# Editing a minibinder against a Marinilabiliaceae response regulator

The target is a response regulator from Marinilabiliaceae, possibly a single domain of it.

Target sequence: MTVHIISEDQVFITIIHRLLINRFGKVKYTKSRSFNEVKLMSENSVYDVILLDKFIAGTAPFELLSFLRNKKNILTPIFYFTINELDEVRALEVGANKVIIKPFVPSDLMDEVQLLNSNA

Starting minibinder: MSEEERLELEAERLVNEIFDELEENGMIDIELFEEFVAVHTTTREGLKEKLEAILKRVREAAQ

The two are predicted to dock like this:
Amino acid sequence: MTVHIISEDQVFITIIHRLLINRFGKVKYTKSRSFNEVKLMSENSVYDVILLDKFIAGTAPFELLSFLRNKKNILTPIFYFTINELDEVRALEVGANKVIIKPFVPSDLMDEVQLLNSNA
Amino acid sequence: MSEEERLELEAERLVNEIFDELEENGMIDIELFEEFVAVHTTTREGLKEKLEAILKRVREAAQ
Repeated sequence: MTVHIISEDQVFITIIHRLLINRFGKVKYTKSRSFNEVKLMSENSVYDVILLDKFIAGTAPFELLSFLRNKKNILTPIFYFTINELDEVRALEVGANKVIIKPFVPSDLMDEVQLLNSNA
Repeated sequence: MSEEERLELEAERLVNEIFDELEENGMIDIELFEEFVAVHTTTREGLKEKLEAILKRVREAAQ
């Protein structure tokens, strides 16, 4: 399984990566901690899922999500993480496949990722 | 390095130690993290202490 984790929060990235390894075993990931890093990594890279954290400094709300979906036309499933329940409707409209409200239950997140692999 | 960056590195190290202990002892129970994983995403205050308490509990359970 290959994942792209997009977040400024290295602790979040590390926890997610270790949770994925624990559930799925062999997991490769790419991390991006800024919008510029995402721009550099969005060409020719193929992922099973993108885990996108809302909090990237210097970006407007949903800007990175829209970039991936509408400017780059990436079809990869995107899980969008936010602390604000009010983001859910808008994030789905912009192109997220799942919205994960922080705080979240780690085992529930892993179950959602597993469902994506089962249905792919 | 800022104080926030230093605390981030310390928290990351503790996260890895906790996972290493769980894996080594065959006790992968990710529910131990549910409260702490969720809380840390909004603030860093007390995260190190919470992770240290989890690590202590994991080590005690392994005895």

All structures and effects here come from comparing computed models, not from measurement.

## Round 1: E34N

Glu34, in the binder's second helix, rests against the target's Val105 and Pro106. What does a shorter, uncharged asparagine do here?

Result: The edit is predicted to be harmless but no help, and the starting design remains the running best. Asn34 only grazes the target's Phe104, Val105 and Pro106, so the glutamate's packing seems to count for little.

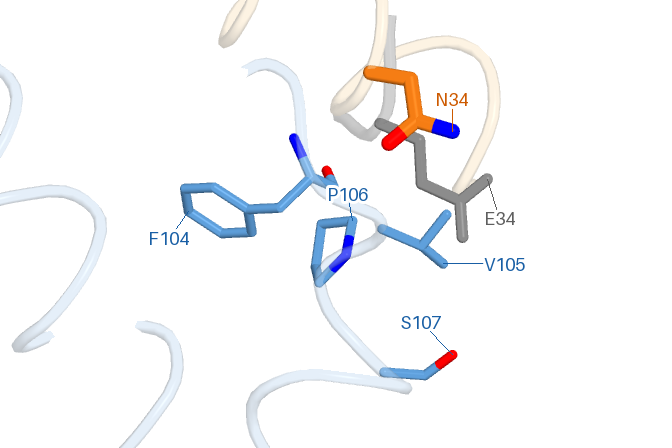
E34N near the target's Phe104, Val105 and Pro106, with the old side chain gray, the new one orange and target residues blue. Dashes in these pictures mark polar contacts in a single prediction; some don't hold up in repeat predictions, and the text doesn't count them.

## Round 2: E34K

The binder's Glu34 still lies on the target's Val105 and Pro106. Does reversing its charge with lysine matter?

Result: The modelled interaction is about as strong as before, and the edit is dropped. Lys34 just brushes the target's Val105, while the binder's Phe19 picks up the target's Ile15. With nonpolar neighbors, charge probably matters little here.

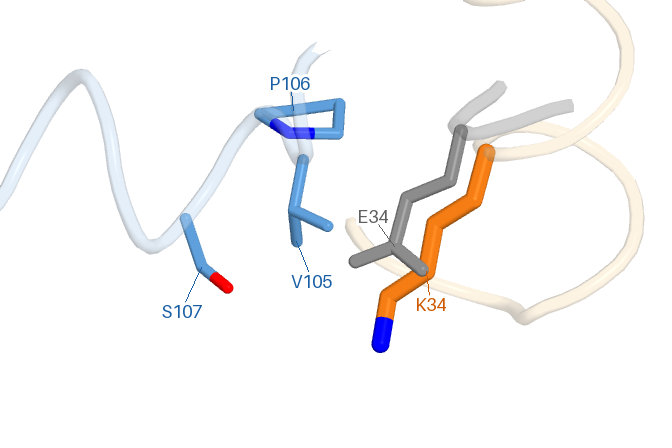
E34K beside the target's Val105, Pro106 and Ser107.

## Round 3: F19R

Phe19, in the binder's first helix, lies against the target's Arg18 and Leu19. How does arginine fare in its place?

Result: The predicted effect is strongly negative, and Phe19 stays. The variant cannot be placed on the target with confidence. The likely reason is that a ring suited to covering leucine gives way to a positive charge beside the target's own arginine.

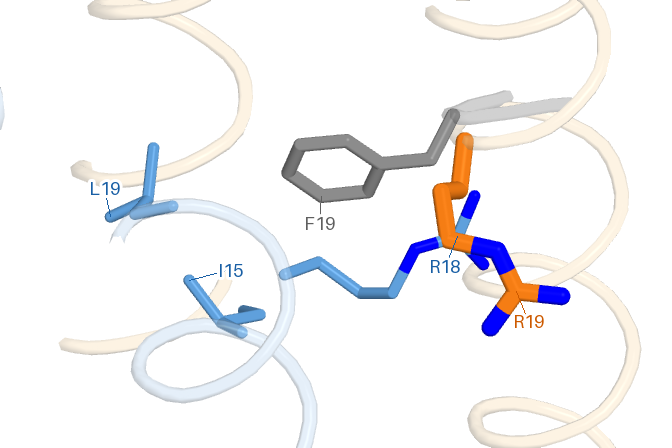
F19R laid onto the earlier design's pose, with the target's Ile15, Arg18 and Leu19.

## Round 4: H40S

His40, in the binder's second helix, touches the target's Val11 and Ile15. What happens when its ring becomes a small serine?

Result: The modelled interaction gets much stronger, and this design becomes the running best. Ser40 keeps only Ile15, but the surrounding contacts rearrange. The binder's Thr41 moves from the target's Lys102 to Phe104, and its Thr42 takes up Lys102. The binder's Phe19 gains the target's Ile15, while Glu34 loosens from the target's Val105. Histidine may have been too bulky to let the helix settle.

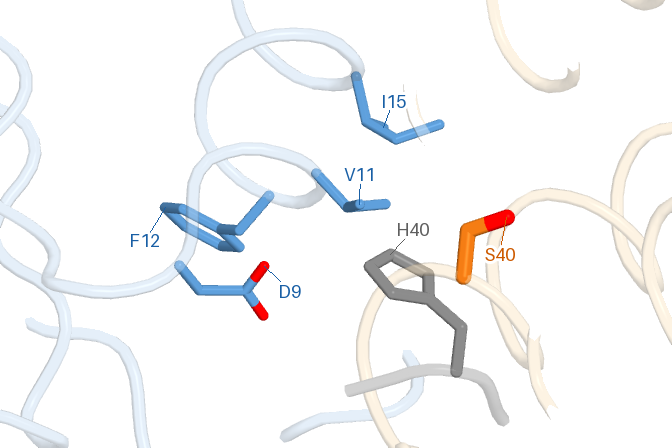
H40S among the target's Asp9, Val11, Phe12 and Ile15.

## Round 5: E34N

With Ser40 in place, the binder's Glu34 only skims the target's Val105 and Pro106. What does asparagine do in this setting?

Result: The design is predicted to bind better, so Asn34 joins Ser40 in the running best. It sits against the target's Pro106. Since the same edit made no difference in round 1, the rearrangement around Ser40 probably creates a fit for the shorter side chain.

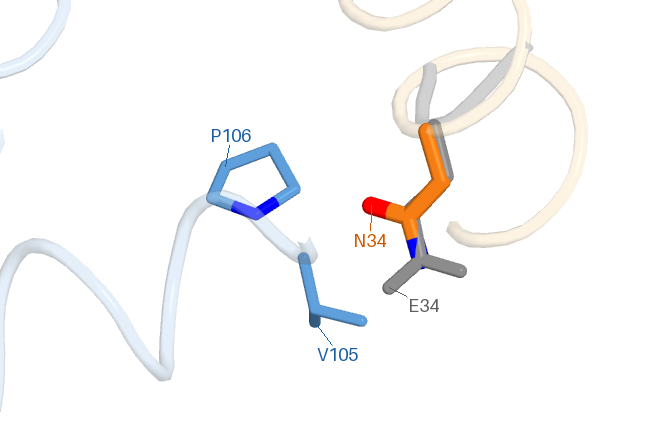
E34N next to the target's Val105 and Pro106.

## Round 6: S40A

The binder's Ser40 contacts the target's Ile15. Alanine is similarly small but has no hydroxyl, so how do they compare?

Result: The calculation favors neither, and Ser40 stays. Ala40 meets Ile15 too, suggesting that small size matters more here than hydrogen bonding.

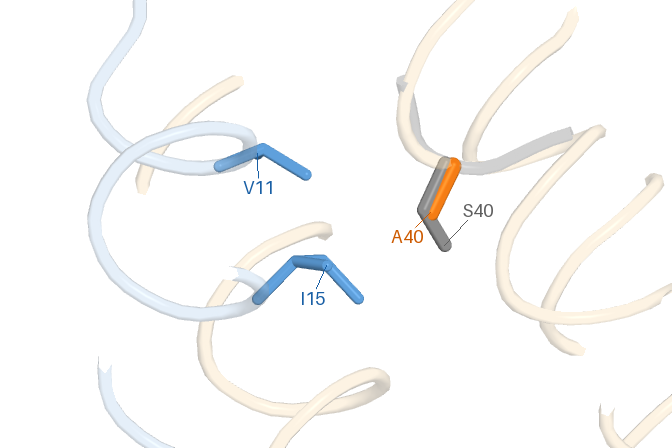
S40A with the target's Val11 and Ile15.

## Round 7: R44W

Arg44, in the loop after the binder's second helix, lightly touches the target's Asp9 and Phe55. What comes of a large, aromatic tryptophan?

Result: The edit is predicted to be very harmful and is discarded. Trp44 finds no lasting contact, and the binder shifts. Its Val15 trades the target's Ile15 for Thr14, and its Glu8 moves from the target's Asp9 and loses a hydrogen bond to the Gln10 backbone. The binder's Asn16 and Val37 make new contacts with the target's Arg18 and Pro103, respectively, but these apparently cannot compensate. A rigid ring may fit poorly where a flexible, positive side chain lay near aspartate.

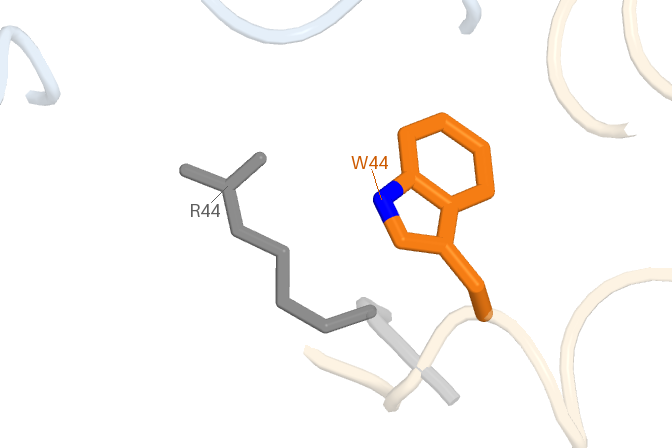
R44W with the old binder laid onto the new pose, and no target residue close enough to draw.

## Round 8: F19R

In the running best, the binder's Phe19 covers the target's Ile15 as well as Arg18 and Leu19. How is arginine received now?

Result: The calculation heavily disfavors it, and Phe19 is retained. Again no reliable pose emerges, which supports the idea that this patch needs a hydrophobic partner.

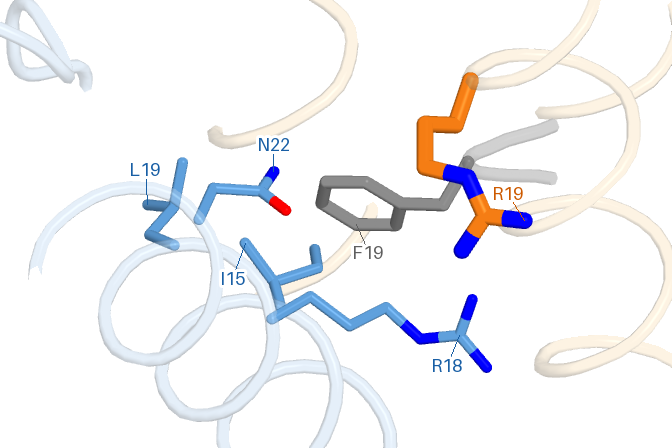
F19R with the target's Ile15, Arg18, Leu19 and Asn22.

## Round 9: A11E

Ala11, in the binder's first helix, is just within reach of the target's Val11. What does a longer, acidic glutamate change?

Result: The predicted effect is neutral, and the running best stands. Glu11 makes the same faint contact, so its charge probably points away from the interface.

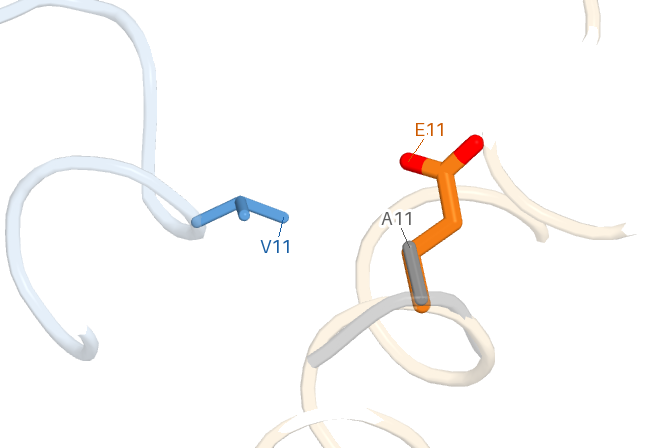
A11E near the target's Val11.

## Round 10: I30T

Ile30, in the loop between the binder's first two helices, began against the target's Leu19 and Pro106 but now has no steady contact. What follows from a smaller, more polar threonine?

Result: The predicted effect is positive, and Thr30 enters the running best. It makes no steady contact either. However, the binder's Phe19 exchanges the target's Ile15 for Asn22, and its Glu23 gains a hydrogen bond to that asparagine. The benefit seems indirect, perhaps from the loop adjusting how the first helix lies.

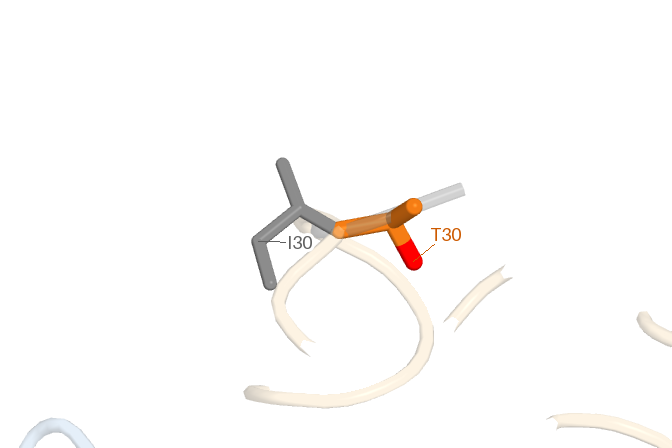
I30T, with no target residue near enough to draw.

## Round 11: L47T

Leu47, in the binder's third helix, leans on the target's Val11. How does threonine perform here?

Result: The modelled interaction gets weaker, so Leu47 is kept. Thr47 holds no consistent contact with the target, and is probably too short and polar to cover the valine.

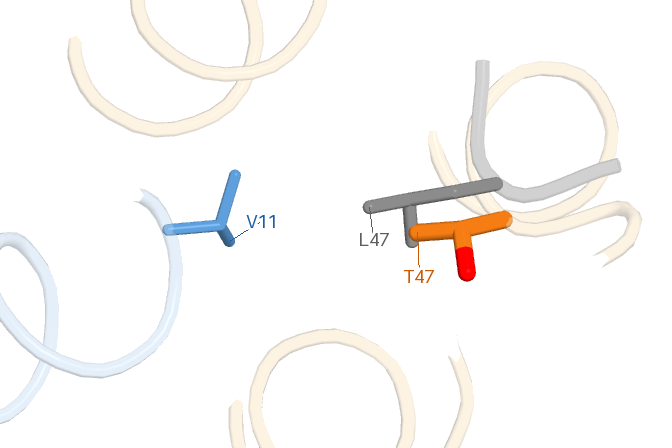
L47T by the target's Val11.

## Round 12: E23A

Glu23, in the binder's first helix, forms a salt bridge with the target's Arg18 and a hydrogen bond with Asn22. What is the effect of trimming it to alanine?

Result: The edit is predicted to be harmless, though without a gain it is not adopted. Ala23 loses both interactions. Exposed polar contacts often add little because water competes for them, and the binder's Asp20 may be partner enough for Arg18.

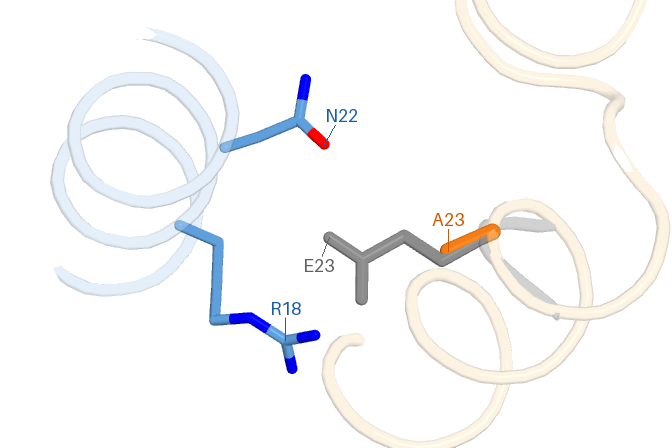
E23A with the target's Arg18 and Asn22.

## Round 13: A11E

The binder's Ala11 still only grazes the target's Val11. With Thr30 present, does glutamate act differently?

Result: Predicted binding is essentially unchanged, and Ala11 stays. Glu11 remains at the fringe of the valine. The binder's Glu8 is no longer close to the like charge of the target's Asp9, but that brings no evident benefit.

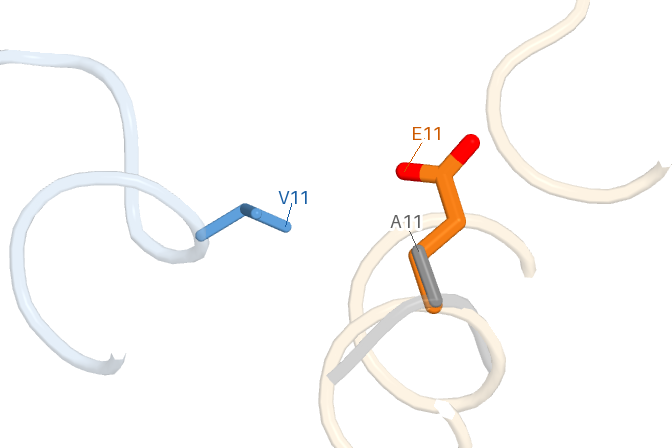
A11E alongside the target's Val11.

## Round 14: E12R

Glu12, in the binder's first helix, lies against the target's Gln10 and Thr14 and hydrogen bonds to the threonine. What if it becomes a longer, positive arginine?

Result: The design is predicted to bind far worse and is set aside. It has no trustworthy pose. Glutamate's shape and ability to accept a hydrogen bond probably help anchor this helix, and arginine supplies neither.

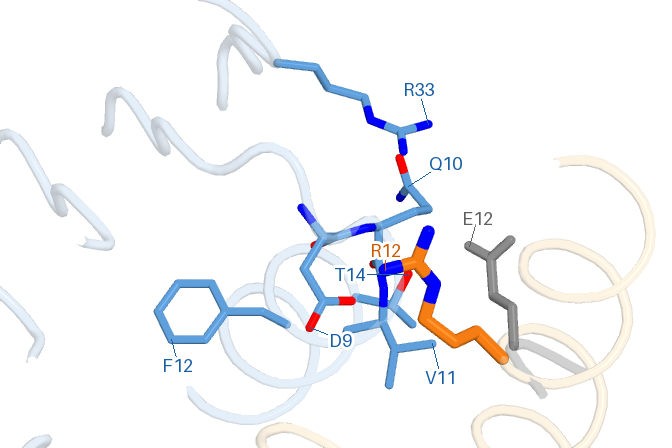
E12R laid onto the earlier design's pose, with target residues including Gln10, Thr14 and Arg33.

## Round 15: E8Y

Glu8, early in the binder's first helix, rests on the target's Gln10, hydrogen bonds to its backbone and forms a salt bridge with Arg33. It also sits near the target's negative Asp9. How does an uncharged tyrosine compare?

Result: The calculation disfavors the edit, leaving the running best as it is. Tyr8 lies on the target's Val11 instead. The lost polar interactions seem to be worth more than the new packing and the relief from repulsion.

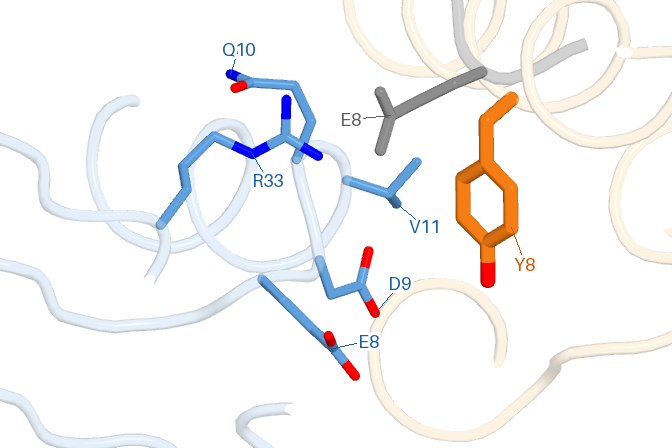
E8Y among the target's Asp9, Gln10, Val11 and Arg33.

## Round 16: S40A

The binder's Ser40 still meets the target's Ile15. Does alanine make a difference now that Thr30 is present?

Result: The modelled interaction holds level, and Ser40 remains. Ala40 preserves the Ile15 contact, again suggesting that the hydroxyl is dispensable.

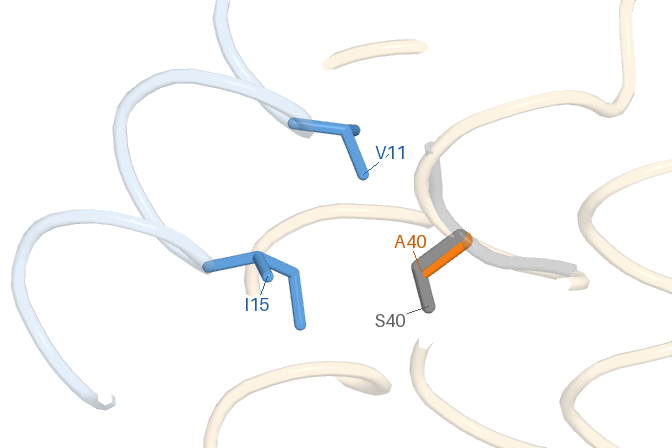
S40A beside the target's Val11 and Ile15.

## Round 17: E12H

The binder's Glu12 touches the target's Gln10 and hydrogen bonds with Thr14. Histidine can also form hydrogen bonds, so what does it do here?

Result: The predicted effect is sharply negative, and Glu12 is kept. As with arginine, the pose is uncertain. Since a mostly neutral ring also fares badly, the likely problem is losing glutamate's particular charge and geometry.

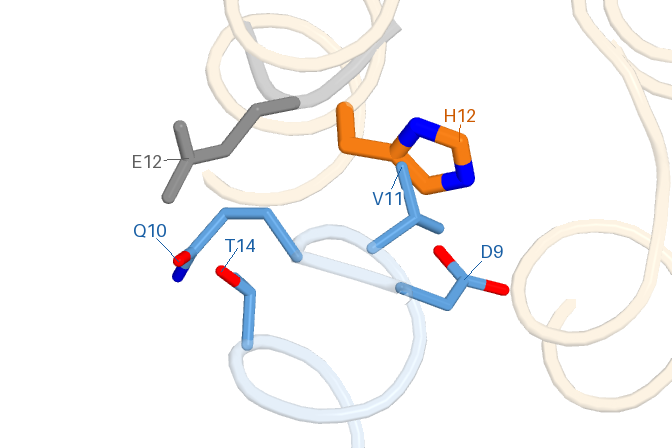
E12H laid onto the earlier design's pose, with the target's Asp9, Gln10, Val11 and Thr14.

## Round 18: E8W

The binder's Glu8 engages the target's Gln10 and Arg33, close to Asp9. What does tryptophan's broader ring system do in its place?

Result: The edit is predicted to be harmful and is not kept. Trp8 settles on the target's Asp9 and Val11, while the binder's Arg44 loses its packing on the target's Phe55. Like tyrosine, tryptophan apparently cannot make up for the salt bridge and backbone hydrogen bond.

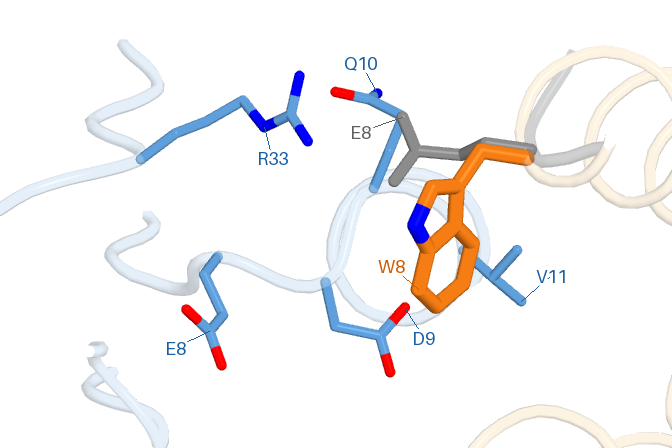
E8W with the target's Asp9, Gln10, Val11 and Arg33.

## The overall best design

The best design carries H40S, E34N and I30T. It is predicted to bind far better than the starting design, and its interface is modelled with confidence.

Final sequence: MSEEERLELEAERLVNEIFDELEENGMIDTELFNEFVAVSTTTREGLKEKLEAILKRVREAAQ

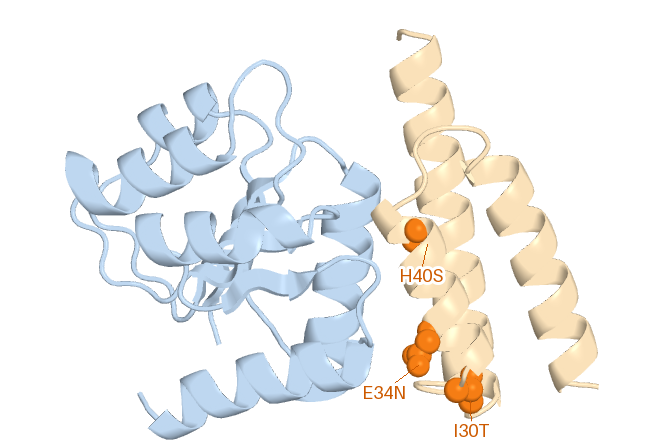
The whole final complex, with the target pale blue, the binder pale orange and side chains that differ from the start as orange spheres.

## What this target wants from a binder

The predictions favor acidic side chains at binder positions 8 and 12. Glu8 pairs with the target's Arg33 and Gln10 backbone, while Glu12 hydrogen bonds to Thr14. Further along, the binder's Asn16, Asp20 and Glu23 meet the target's Arg18, although Glu23 appears dispensable.

They also favor hydrophobic cover, with the binder's Phe19 on the target's Leu19 and Arg18, and its Leu47 on Val11. The binder's Val15, Phe33, Phe36, Val37 and Thr41 complete the packing across the target's Phe12, Ile15, Leu19, Phe104 and Pro106, though none of these binder positions is edited.

Binder position 40, facing the target's Ile15, does best with a small side chain, either serine or alanine. Asn34 is favored once Ser40 is present, and Thr30 seems to help indirectly. Position 11 accepts alanine or glutamate.

In the binder, the calculations argue against tyrosine or tryptophan at 8, arginine or histidine at 12, arginine at 19, histidine at 40, tryptophan in place of Arg44 and threonine at 47.